Designing a minibinder against ribosome small subunit-dependent GTPase A

The target, from Bacillota: MNKIDMYSVGLTERFVEEAKIYEGLNTGRISSQYKDLYKVITAAGELTAEISGKFRYHARAMSEYPAVGDFVMLDRTDNSTGNGVIHHVLTRKSAFARKVAGTTNDMQIVAANIDIVASQSRRAKFSNRLRKI

The starting minibinder, 86 residues long: EEIEVDEEDFPEEFKNLDEGGILLENENGSYVLITSDGKEIDLSKFKKFSKLVEKLANMSGEELIKYRLVIEKKGKKYIYALRRIQ

The two are predicted to dock like this:
Amino acid sequence: MNKIDMYSVGLTERFVEEAKIYEGLNTGRISSQYKDLYKVITAAGELTAEISGKFRYHARAMSEYPAVGDFVMLDRTDNSTGNGVIHHVLTRKSAFARKVAGTTNDMQIVAANIDIVASQSRRAKFSNRLRKI
Amino acid sequence: EEIEVDEEDFPEEFKNLDEGGILLENENGSYVLITSDGKEIDLSKFKKFSKLVEKLANMSGEELIKYRLVIEKKGKKYIYALRRIQ
């Protein structure tokens, strides 16, 4: 019943525009991950989801799997009919990653889309000082 | 959770950072910032900034998505901080 403001959990227009490619799916952000299950925040609330079998079959690296902070496209917005199914991970703007021991090119994404904000950008505005209460 | 840095001590590498990029933890626990234009900044040289990176790395995922890592100019000083998005 209560709607979540996705912009308050980091949604930006670039993700909104990318999401339009995937008709019939819902946008969410990964808030946690444990084994093969994910908690996903959507405008309709948080739900538990898993990746699709097609996604799992085609993934070639650990970094391709959803990680905390990723925006994803999934088939539902609540768990009334079971786990949601994640079909796509939207293009990451930024990431915190950890190199996988014993591999040269593989990374574990610890968190995606955590802003690292430059102090000198005239086009970006840091808003934490603009709020007046 | 703010760290002040005098203007004279502020790294040149941080002056023109774009949004985006990858904060990478290497196998040995050191951090590298890979900018959106592909530059690699070895953060082991910048102990004050690395302190905040380590704090971020120790947060739970639910907390992480509510924060951003900022570098702000404030008069003749720079501030490194973890700021809540709202």

The site centers on two target strands, one running from S94 to K99 and the other from I116 to S119. Binder strands pair with both through backbone hydrogen bonds, while binder helices approach target F96 and the region around R29 and V68. All structures and binding outcomes here are computed predictions, with no measurements behind them. Each variant mutates the template, the best design so far, and is compared with it.

1. The mutation is L to T at position 24, a strand leucine lying against target A97, R98, K99 and M107. Predicted affinity decreases. Threonine reaches only A97, and binder E25 loses its backbone bond to target K99. The shorter, polar side chain probably covers too little of this surface.

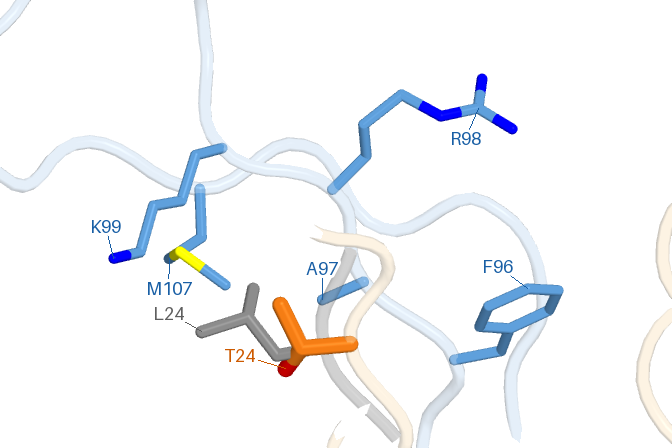
L to T at position 24 near target A97, R98, K99 and M107, with the old side chain gray, the new one orange and target residues blue. The close-ups each come from a single predicted structure, whose polar contacts are dashed; only those that persist from model to model count as bonds in the text.

2. E to D at position 19 shortens a loop residue that forms a salt bridge with target K93. The result is a predicted gain, and this becomes the template. Aspartate only grazes K93, so the bridge appears dispensable, though the contacts do not explain the improvement.

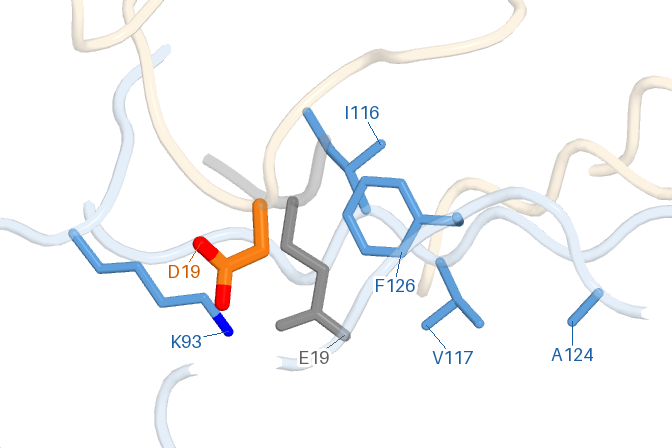
E to D at position 19, with target K93, I116 and V117.

3. L to I at position 23 alters a strand residue that touches target F96 and forms backbone bonds with A95 and A97. The mutation is predicted to be neutral and is not kept. Isoleucine preserves these interactions and adds target I116, suggesting that either hydrophobic shape fits.

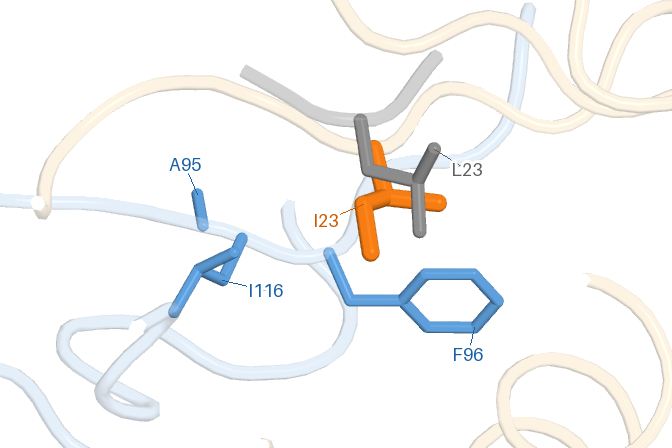
L to I at position 23, beside target A95, F96 and I116.

4. S to N at position 50 changes a residue in the first helix with no lasting target contact. Predicted affinity is essentially unchanged, and the template stays. Asparagine also makes no contact, and small gains and losses elsewhere may cancel.

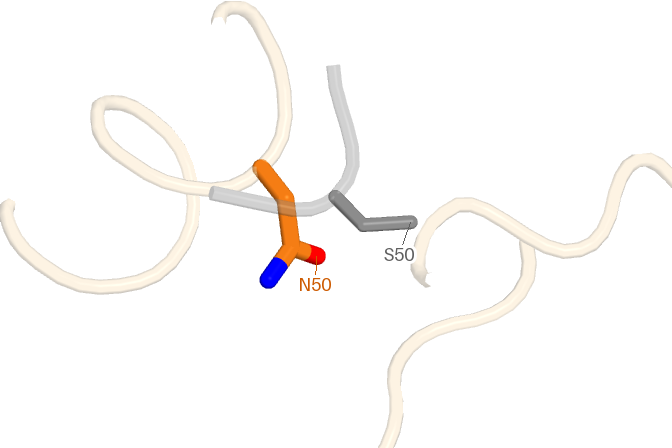
S to N at position 50, with no target residue close enough to draw.

5. In the second helix, E to D at position 62 shortens a side chain resting against target S32. This is predicted to impair binding. The residue now forms a backbone bond with target S31, while binder I65 leaves target V68. The helix may sit less favorably despite the new bond.

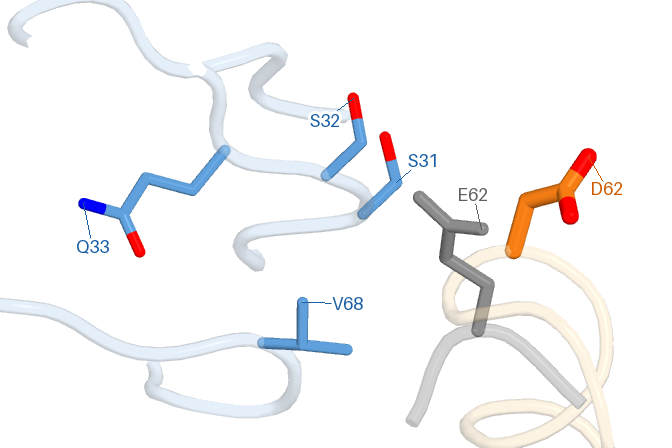
E to D at position 62, near target S31, S32 and V68.

6. Three strand mutations come together: I to N at position 22, L to P at position 24 and K to R at position 73. The isoleucine brushes target A95 and A97, the leucine covers A97 through K99, and the lysine brushes Q120 and S121. A large predicted loss follows. The binder shifts, N22 and P24 make no steady contact, and backbone bonds to target K93 and A95 disappear. Proline, which lacks an amide hydrogen and distorts strands, is a plausible cause, but its effect is not isolated.

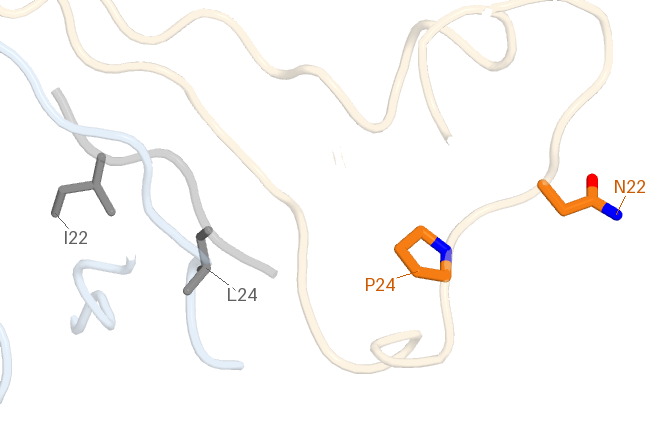
L to P at position 24 and I to N at position 22, with the old binder overlaid on the new pose and no target residue near enough to draw.

7. L to F at position 64 enlarges a second-helix residue touching target A111 and I114. The mutation is predicted to be deleterious. Phenylalanine keeps both partners, but binder E62 and I65 lose target S32 and V68, respectively. The ring may nudge the helix out of place.

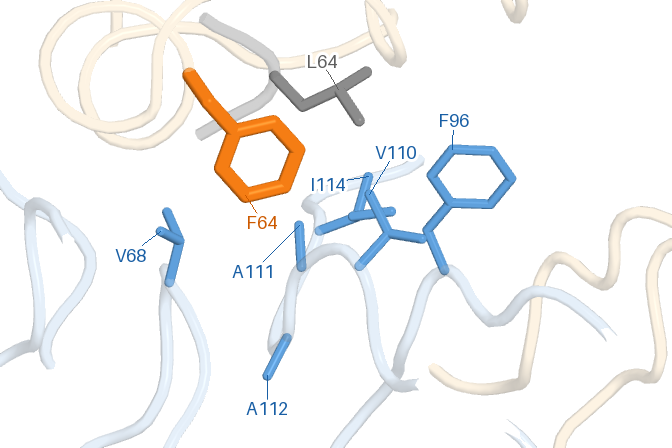
L to F at position 64, among target F96, A111 and I114.

8. L to A at position 17 trims a loop residue with no steady target contact. Predicted affinity falls. Alanine makes no contact either, yet the pose shifts and binder I71 loses target A118. Leucine may support the binder's own structure.

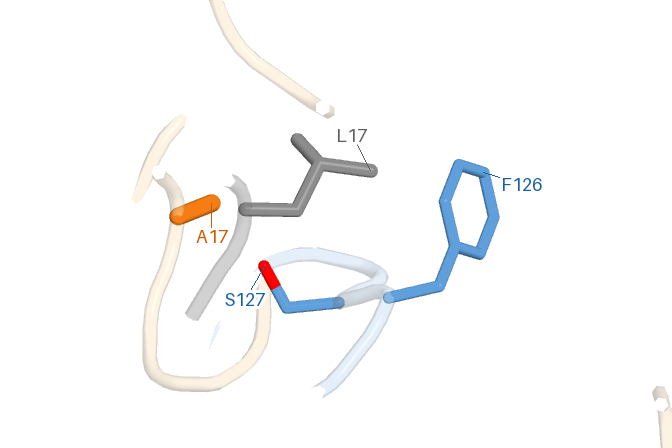
L to A at position 17, with target F126 and S127.

9. L to K at position 24 puts a charge where leucine meets target A97, R98 and K99. Binding is predicted to weaken sharply. Lysine touches only target M107, and binder R68 loses its salt bridge to target D115. A positive side chain is probably ill suited to lying beside R98 and K99.

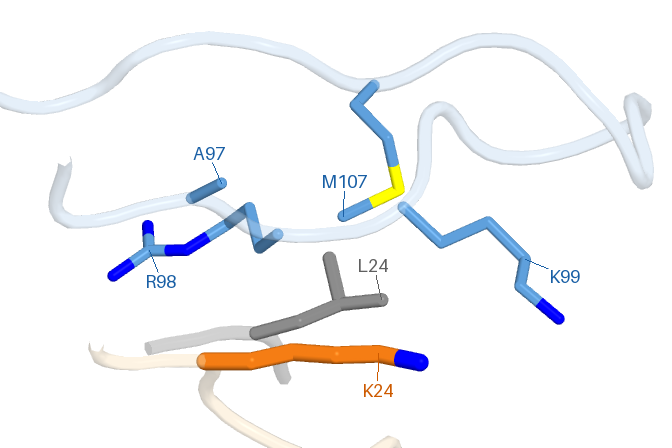
L to K at position 24, with target A97, R98, K99 and M107.

10. This variant combines L to I at position 23, L to M at position 56 and E to Q at position 72. Only L23, against target F96, has a steady contact beforehand. The combination is predicted to improve binding and becomes the template. I23 keeps the strand pairing, M56 in the first helix lightly touches target F96 and I114, and strand residue Q72 makes no steady contact. Since I23 alone was neutral, the other mutations probably contribute, but neither can be credited individually.

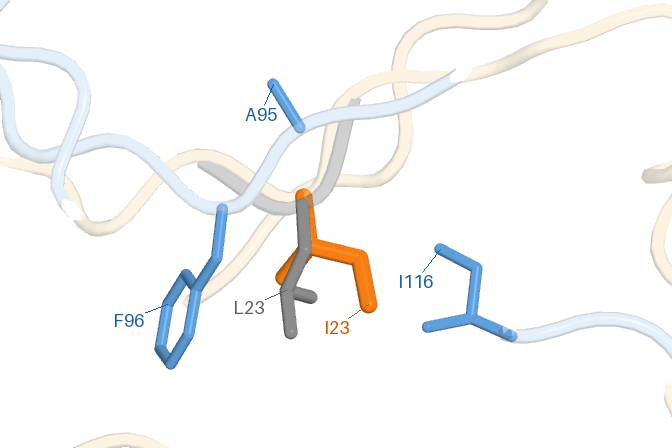
L to I at position 23, with target A95, F96 and I116.

11. S to N at position 50 returns on the updated template, where serine still has no steady target contact. This time there is a large predicted gain, and the mutation is carried forward. N50 stays off the interface, while binder I65 gains target G69 and binder Q86 gains target V9. The effect seems indirect and dependent on the surrounding sequence; its size is unexplained.

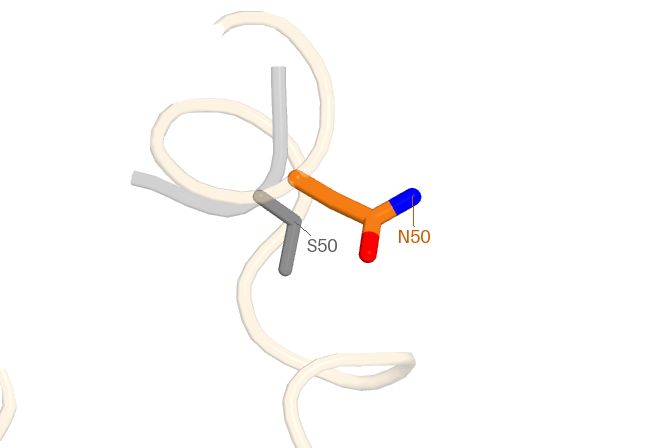
S to N at position 50, with no target residue within drawing range.

12. The mutations are R to M at position 68, V to I at position 70 and I to L at position 85. Strand residue R68 lies against target D115 and V117 and forms a salt bridge with D115. V70 grazes V117, and I85, in the tail, grazes D115. Together they are predicted to be neutral and are not kept. M68 retains both partners without the bridge, I70 still grazes V117, and L85 meets target R129. The bridge may be optional, or its loss may be offset.

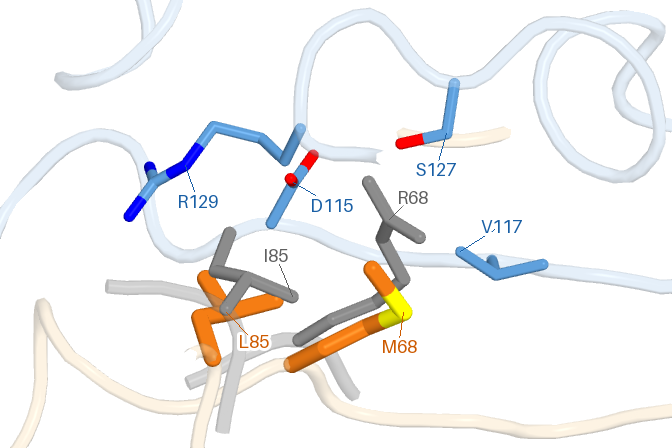
R to M at position 68 and I to L at position 85, with target D115, V117 and R129.

13. V to T at position 53 adds a hydroxyl to a first-helix residue lightly touching target F96. The outcome is a predicted loss. The contacts are unchanged, but a polar group may be unwelcome beside the aromatic ring.

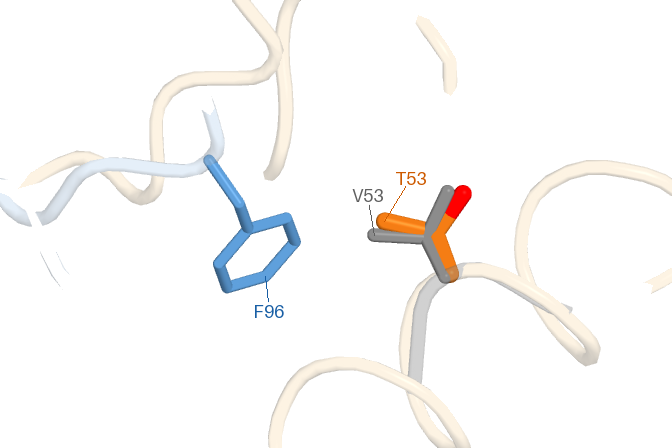
V to T at position 53, next to target F96.

14. F to D at position 14 replaces a loop residue whose backbone hydrogen-bonds to target Q120. Predicted affinity decreases greatly. Aspartate has no steady contact, and binder Q86 loses target V9. The phenyl ring may hold the loop in a shape that permits the bond.

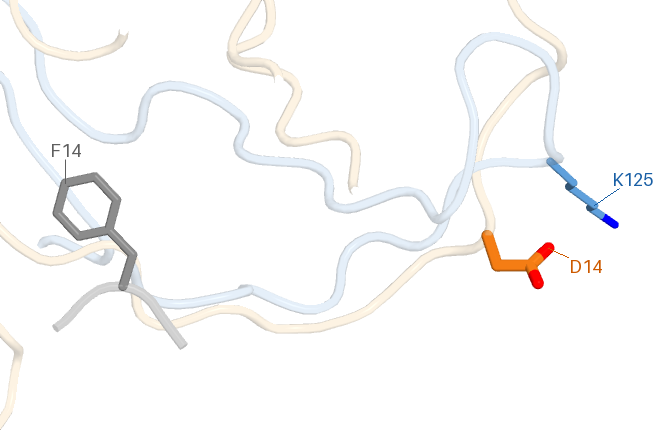
F to D at position 14 with target K125, the old binder overlaid on the new pose.

15. This variant carries E to G at position 27, A to L at position 57 and Q to E at position 72. Loop residue E27 touches target A101 and bonds to the G102 backbone. A57, in the first helix, touches target F96 and bonds through its backbone to R98, while Q72 brushes S119 and S121. The set is predicted to be strongly deleterious. L57 adds target V110 and E72 forms a salt bridge with target R122, but the pose shifts and the bonds to G102 and R98 vanish. Crowding at 57 and lost anchoring at 27 could both contribute.

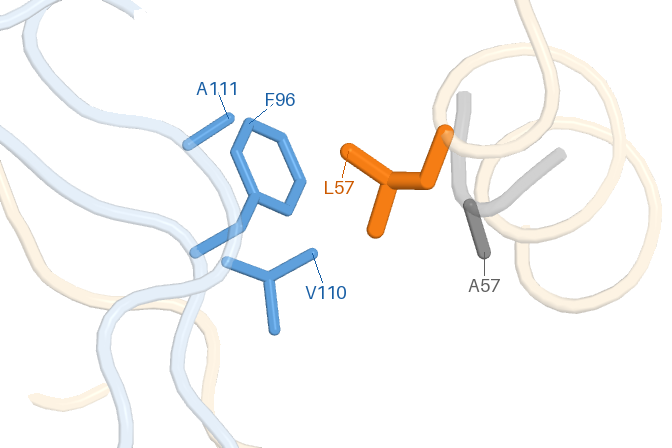
A to L at position 57 near target F96, V110 and A111, the old binder overlaid on the new pose.

16. N to F at position 16 changes a loop residue that grazes target Q120. The mutation is predicted to impair binding. Phenylalanine finds no steady partner, so it may simply leave a hydrophobic ring exposed.

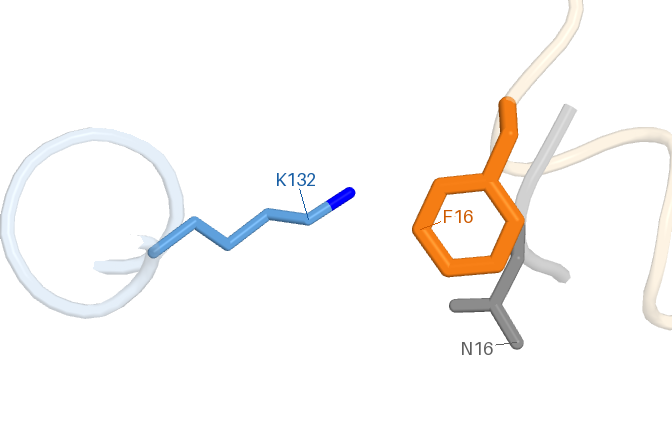
N to F at position 16 with target K132, the old binder overlaid on the new pose.

17. L to Y at position 24 places an aromatic ring where leucine lies along target A97, R98 and K99. The predicted loss is large. Tyrosine keeps A97 and K99 and reaches M107, but loses R98, as every replacement here does. Leucine's size and nonpolar shape seem to fit this surface best.

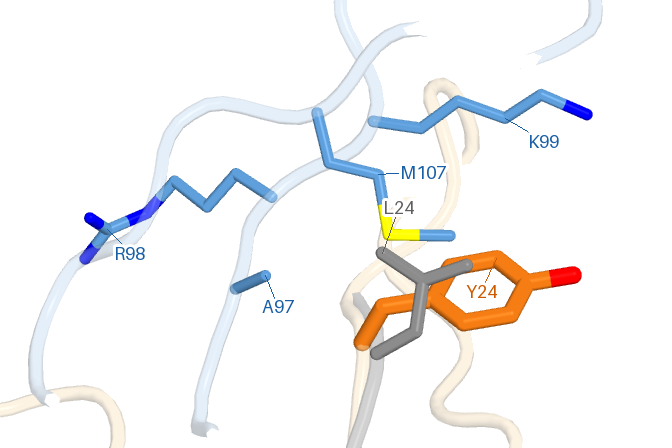
L to Y at position 24, against target A97, R98, K99 and M107.

The best design comes from variant 11: EEIEVDEEDFPEEFKNLDDGGIILENENGSYVLITSDGKEIDLSKFKKFNKLVEKMANMSGEELIKYRLVIQKKGKKYIYALRRIQ

It carries D19, I23, N50, M56 and Q72, and is predicted to bind far better than the starting design, with a confidently modelled interface.

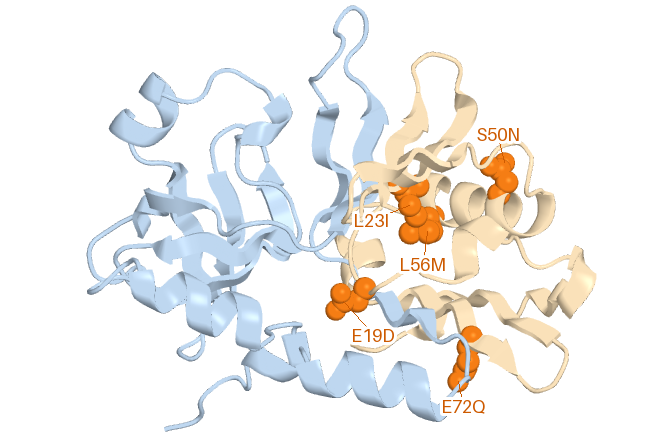
The final complex, with the target pale blue, the binder pale orange and side chains that differ from the start as orange spheres.

The predictions favor a binder that pairs with both target strands, through binder positions 21, 23 and 25 on one side and 69, 71 and 73 on the other. Target F96 is best surrounded by nonpolar groups: leucine or isoleucine at binder position 23, together with Y31, V53, M56, A57 and L64. Position 24 favors leucine over the polar, charged, aromatic and proline replacements tried.

Around this core, the favored design keeps binder E25 against target R98, E27 at the target's A101–G102 loop, and the longer glutamate at position 62. It also retains binder F14 and L17, which may shape their loop, and benefits from N50 in the final sequence context. The predictions argue against extra bulk at 64 and possibly 57, polarity at 53 and an aromatic ring at 16. Salt bridges to target K93 and perhaps D115 appear less important than strand pairing and well-fitted hydrophobic side chains.